Designing a minibinder against Immunity protein 70

A tryptophan in a loop stands out at the binding site of the target, bacterial Immunity protein 70. The site also includes a histidine, two tyrosines, an asparagine, a glutamine and an acidic loop.

Target sequence: MAVGITVGPITAEIGTGSFVHAFFSTVSVHCEPNGWGTRYPRLMNHLYQGYLSHSQAAEALEELQDAHAVLDKVSPSKVVWDVEDLSAQPPWGTNISSDITSLGNYFVSSTGRDLFALLKEILQLSIDRQKDATLG

Starting binder, 78 residues: SRIVDAADLLEVLEEMASAELPDPGDRHWVKHFARIVADADDTYELTDAQLRRIERIMRENGVQLSERSEDALRRWAA

A model of the two together, with the target as the first chain:
Amino acid sequence: MAVGITVGPITAEIGTGSFVHAFFSTVSVHCEPNGWGTRYPRLMNHLYQGYLSHSQAAEALEELQDAHAVLDKVSPSKVVWDVEDLSAQPPWGTNISSDITSLGNYFVSSTGRDLFALLKEILQLSIDRQKDATLG
Amino acid sequence: SRIVDAADLLEVLEEMASAELPDPGDRHWVKHFARIVADADDTYELTDAQLRRIERIMRENGVQLSERSEDALRRWAA
Repeated sequence: MAVGITVGPITAEIGTGSFVHAFFSTVSVHCEPNGWGTRYPRLMNHLYQGYLSHSQAAEALEELQDAHAVLDKVSPSKVVWDVEDLSAQPPWGTNISSDITSLGNYFVSSTGRDLFALLKEILQLSIDRQKDATLG
Repeated sequence: SRIVDAADLLEVLEEMASAELPDPGDRHWVKHFARIVADADDTYELTDAQLRRIERIMRENGVQLSERSEDALRRWAA
């Protein structure tokens, strides 16, 4: 069962629900020392819940860019698969491509796209077209 | 979207959370959504995406809601 992000007529497939949860879990643990949604409310409380108004997309994009900068300095070994169970491991364990050099490029969509790049592109589309974003 | 009674929505989410969902993403999403709704006013604007995910989680996991919660969900889906 694949989760995607939709803006207007465009849908970009991301991955399984567990994979999407892992992305947000990793962002929260490494970027939000005071807890989920305290630093990035547009990403963590709106987009994560499945809906982001286009009027909030610029703020979400700024949050995403800040998170990307933080994660790009963190070892891939620090991925957080489940914020509720820090012992949880990705299905592939530590078997990752040598091209993955940080948490900033760790997440690749089911269609082979760098996830940070994909999300930046779709959030920019939401801004430009004034169309809300849905995740689900 | 539709405007729903926040207490009814919270009850649905709490019943779903008590079902001990096997998928960690579903578990966290339901708990997180419940915390958001618990802090809301008397009403909440439930998006189509949120409703679809509630329905999917229920169907895929055989979640059994109370009769009142089932009726509420049916009204929201209409």

Every effect on binding described here, like every structure, is computed rather than measured. The binder meets the target mainly through helices 2 and 3. Each step makes one binder mutation in the current lead, the best design so far, which changes only when a mutation is carried forward.

Step 1. Problem: What does His28Glu do in helix 2? Solution: Predicted affinity is lower. His28 rests against the target's His21, Trp36, Tyr48, Val83 and Glu84 and hydrogen-bonds to Tyr48, whereas the mutant cannot be placed reliably. Losing a ring among aromatic neighbours, while bringing negative charge near Glu84, is a plausible cause.

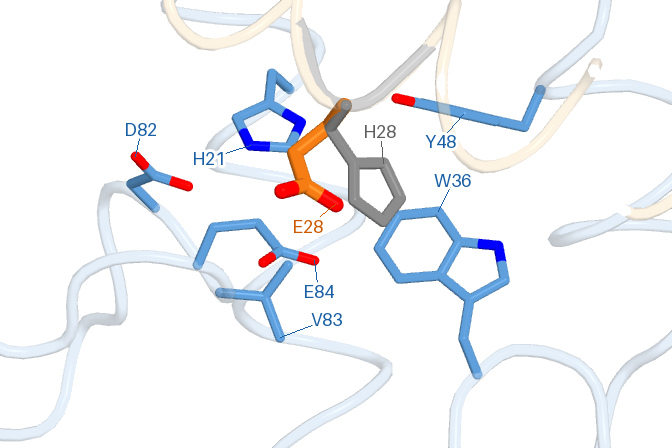
His28Glu is overlaid on the earlier pose near target His21, Trp36, Tyr48 and Glu84, with the old side chain gray, the new one orange and target residues blue. Only one of the repeated predictions is pictured each time, with dashes for its possible hydrogen bonds; some don't hold up in repeat predictions, and the text doesn't count them.

Step 2. Problem: How does Arg53Glu fare in helix 3? Solution: The calculation strongly disfavors it. Arg53 only grazes target Tyr48, yet the mutant has no dependable binding geometry. The charge reversal may matter, but so light a contact does not explain the loss.

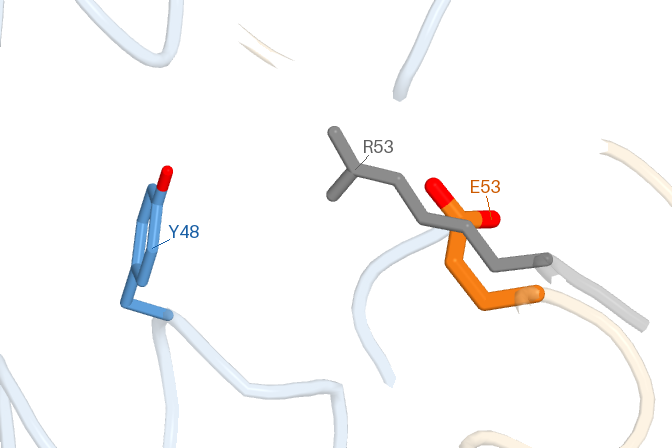
Arg53Glu is shown beside target Tyr48.

Step 3. Problem: What follows from Ala49Gly in helix 3? Solution: It is predicted to impair binding. Ala49 fits against target Gly50, and the mutant's placement is uncertain. Glycine removes the contacting methyl group and may also loosen the helix.

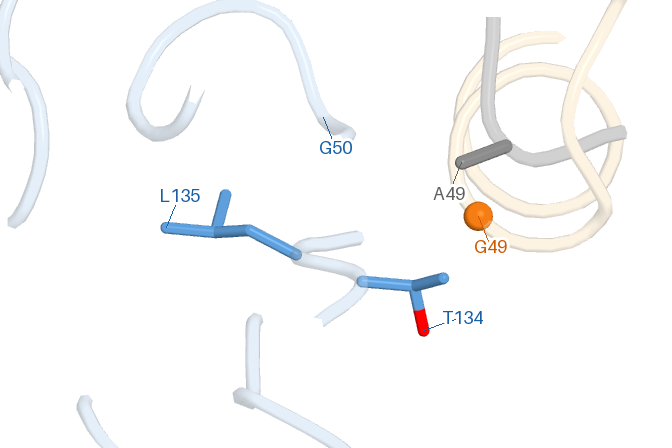
Ala49Gly is shown with target Gly50, Thr134 and Leu135.

Step 4. Problem: What about the neighbouring Gln50Ile? Solution: Predicted affinity drops. Binder Gln50 brushes target Gln49, and no trustworthy complex emerges with isoleucine. A branched hydrocarbon may suit this polar neighbour less well than an amide does.

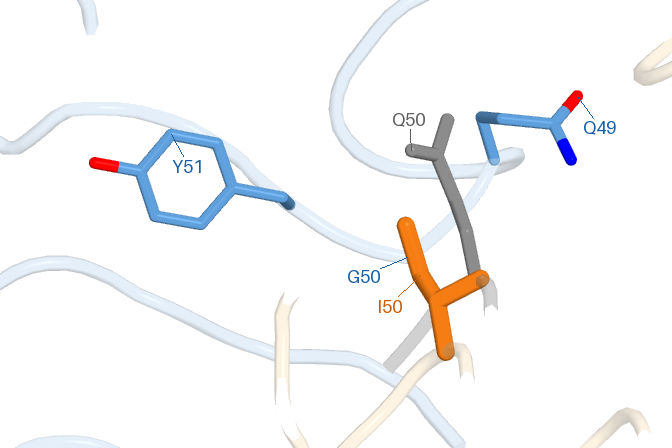
Gln50Ile is shown with target Gln49, Gly50 and Tyr51.

Step 5. Problem: How does Phe33Ile in helix 2 affect binding? Solution: Predicted affinity is much lower. The Phe33 ring lies against target Gln49, while the mutant's contacts are unresolved. Isoleucine branches next to the backbone, which may fit this helical position poorly.

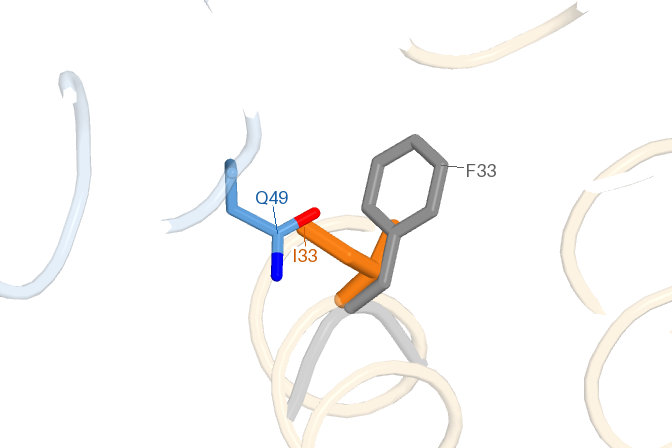
Phe33Ile is overlaid on the earlier pose beside target Gln49.

Step 6. Problem: What does His32Tyr do in the same helix? Solution: It is predicted to impair binding severely. His32 hydrogen-bonds to the target's Trp36, Asn45 and Gln49 and also touches Tyr48. With tyrosine, the binder finds no convincing position, perhaps because the longer side chain cannot reproduce that polar network.

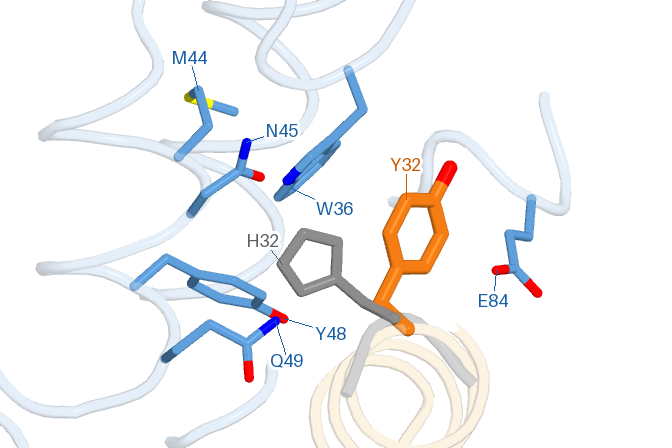
His32Tyr is shown among target Trp36, Asn45, Tyr48 and Gln49.

Step 7. Problem: What happens with Phe33Trp? Solution: It is heavily disfavored by the calculation. Phenylalanine's contact with target Gln49 gives way to an uncertain arrangement. Aromatic character alone seems insufficient, and the double ring may be too bulky.

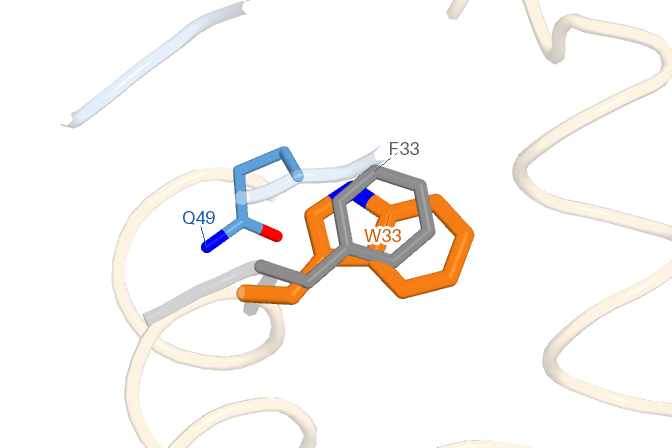
Phe33Trp is shown beside target Gln49.

Step 8. Problem: How does Pro24Leu fare in helix 2? Solution: Predicted affinity is essentially unchanged, and the mutation is not kept. Proline skims the target's Ser18, His21 and Asp82, whereas leucine settles against His21. Binder Trp29 gains a hydrogen bond to the backbone of target Gln49, but binder Arg56 leaves target Met1, so the changes may cancel.

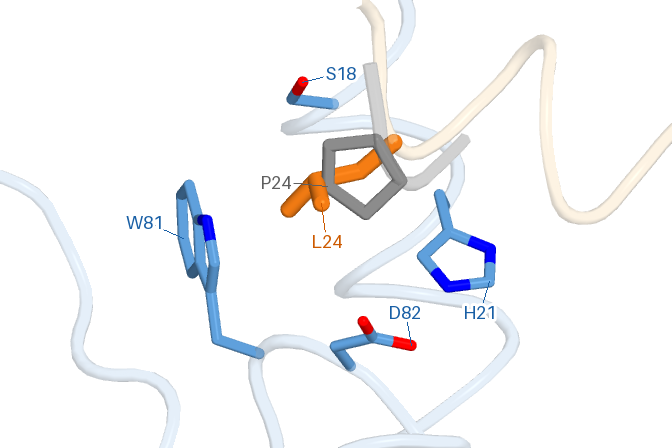
Pro24Leu is shown with target Ser18, His21, Trp81 and Asp82.

Step 9. Problem: What is the effect of Phe33Glu? Solution: Predicted affinity falls sharply. The ring that covers target Gln49 is gone, and the mutant cannot be positioned with confidence. A charged group is probably costly where a nonpolar surface meets the target.

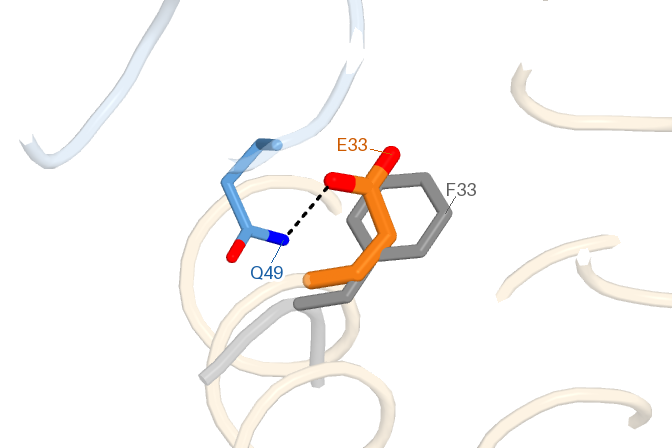
Phe33Glu is shown beside target Gln49.

Step 10. Problem: What does Arg53Leu do in helix 3? Solution: The calculation disfavors it. Arginine's faint contact with target Tyr48 is replaced by a poorly defined interface. Leucine costs less than glutamate, which suggests a preference for positive charge, although no contact establishes this.

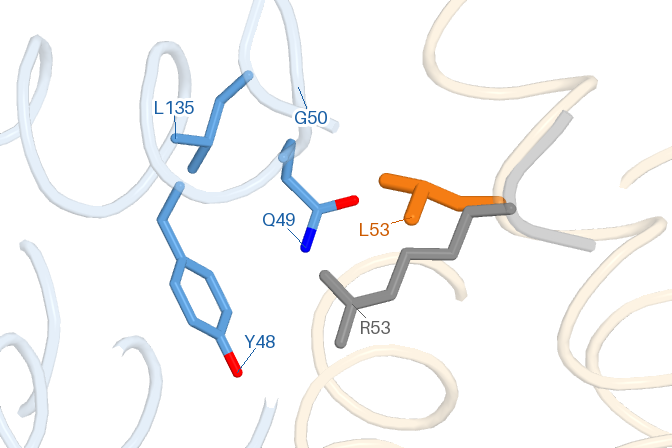
Arg53Leu is shown with target Tyr48, Gln49, Gly50 and Leu135.

Step 11. Problem: How does His28Phe affect binding? Solution: Predicted affinity is much higher, and this mutant becomes the current lead. Phenylalanine keeps the packing against target His21, Trp36, Tyr48, Val83 and Glu84 but gives up the hydrogen bond to Tyr48. Hydrogen bonds from binder Asp23 to target Ser18 and from binder His32 to target Trp36 also disappear. A more hydrophobic ring in this aromatic pocket apparently outweighs those losses.

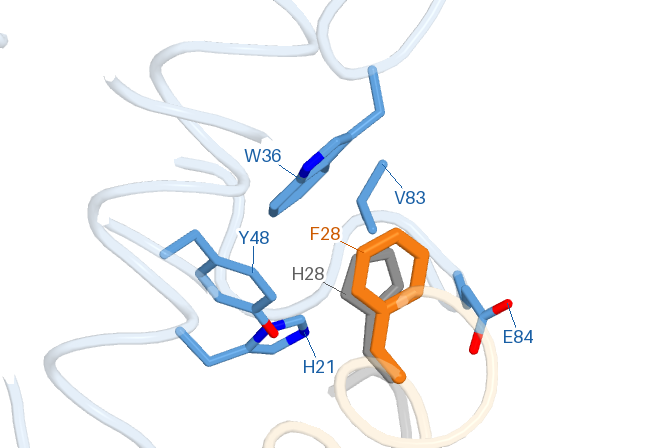
His28Phe is shown among target His21, Trp36, Tyr48, Val83 and Glu84.

Step 12. Problem: What follows from Met16Leu in helix 1? Solution: It is predicted to improve binding and is carried forward alongside Phe28. Neither side chain touches the target consistently, so contacts do not explain the gain. Leucine might steady the binder's own fold.

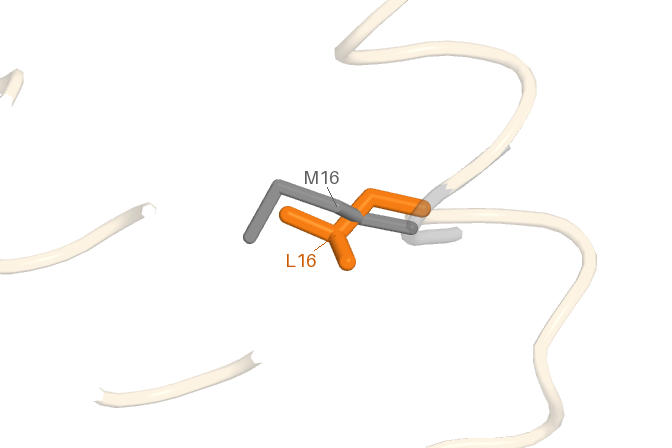
Met16Leu is shown with no target residue near enough to draw.

Step 13. Problem: What about Ser1Gln at the binder's N-terminus? Solution: The calculation is indifferent, so serine stays. Serine has no lasting target contact, and glutamine only just reaches target Tyr51, probably too lightly to matter.

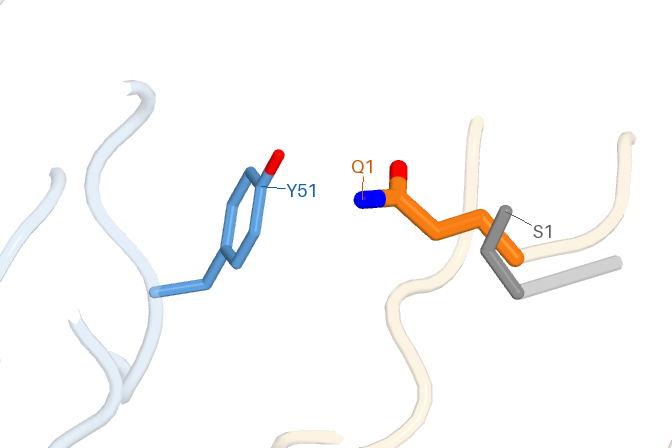
Ser1Gln is shown near target Tyr51.

Step 14. Problem: How does His32Tyr fare with Phe28 and Leu16 in place? Solution: Predicted affinity is again far lower. Tyrosine keeps a hydrogen bond to target Asn45 and leans on Trp36, but loses histidine's bond to Gln49 and its packing against Asn45 and Gln49. Binder Ile36 and Gln50 also lose their contacts with target Gln49, and binder Thr47 leaves target Tyr51. The larger ring seems to displace this stretch of the interface.

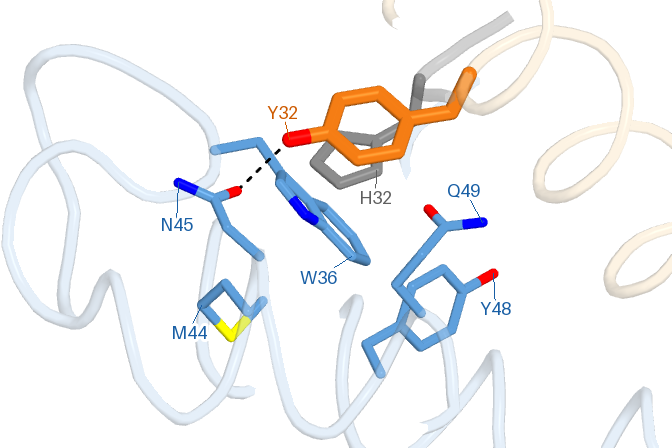
His32Tyr is shown among target Trp36, Met44, Asn45, Tyr48 and Gln49.

Step 15. Problem: What does Phe33Leu do? Solution: The calculation favors it, and it joins the current lead. Leucine preserves the contact with target Gln49. Binder Ile36 loses touch with that glutamine, but binder Trp29 gains hydrogen bonding to it, including through the backbone. Leucine may fit because it is nonpolar, smaller than the aromatic rings and branched farther out than isoleucine. However, the other replacements here were tested in the starting design, so the comparison is imperfect.

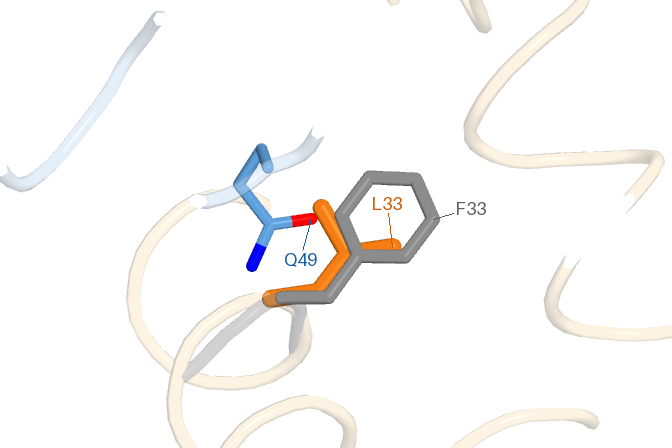
Phe33Leu is shown beside target Gln49.

Step 16. Problem: What is the effect of Phe28Ile? Solution: It is predicted to impair binding greatly, so Phe28 stays. Isoleucine still meets the target's His21, Trp36 and Glu84 but no longer reaches Tyr48 or Val83. The pocket appears to need the breadth of a ring as well as hydrophobicity.

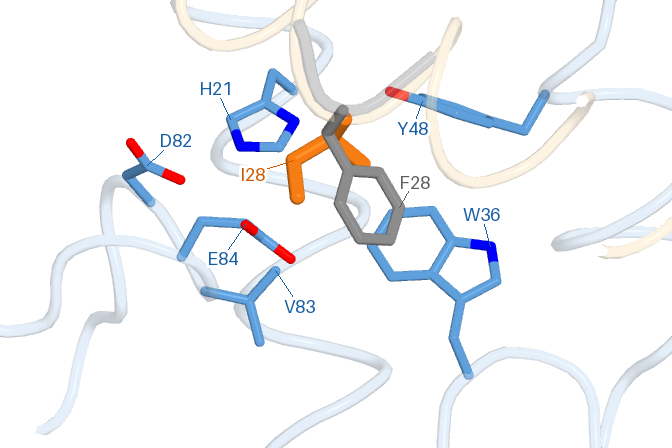
Phe28Ile is shown among target His21, Trp36, Tyr48, Val83 and Glu84.

The best design overall combines His28Phe, Met16Leu and Phe33Leu. Its predicted affinity is much higher than that of the starting binder, and its interface is modelled with confidence.

Final sequence: SRIVDAADLLEVLEELASAELPDPGDRFWVKHLARIVADADDTYELTDAQLRRIERIMRENGVQLSERSEDALRRWAA

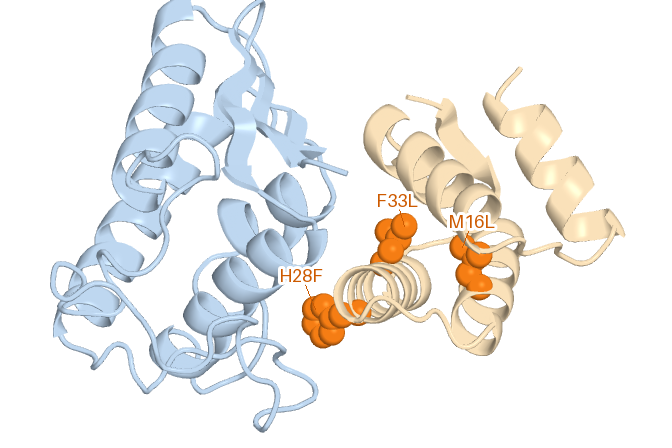
The final complex is shown with the target pale blue, the binder pale orange and the mutated side chains as orange spheres.

The predictions favor a binder whose helix 2 fills the target's aromatic pocket and surrounds target Gln49. Binder position 28 does best with a flat, hydrophobic ring against target His21, Trp36, Tyr48, Val83 and Glu84. Position 32 suits a compact histidine that hydrogen-bonds to target Asn45 and Gln49, and position 33 suits leucine against that same glutamine. In the final model, binder Trp29 also engages target Tyr48 and Gln49, binder Lys31 forms a salt bridge with target Glu84, and binder Thr47 rests on target Tyr51, although no mutation tests these roles.

Elsewhere in the binder, the calculation favors Leu16 and the retention of Ala49, Arg53 and Gln50, which ends up hydrogen-bonded to target Gln49. It disfavors glutamate or isoleucine at 28, tyrosine at 32, and isoleucine, tryptophan or glutamate at 33, along with glycine at 49, isoleucine at 50, and leucine or especially glutamate at 53.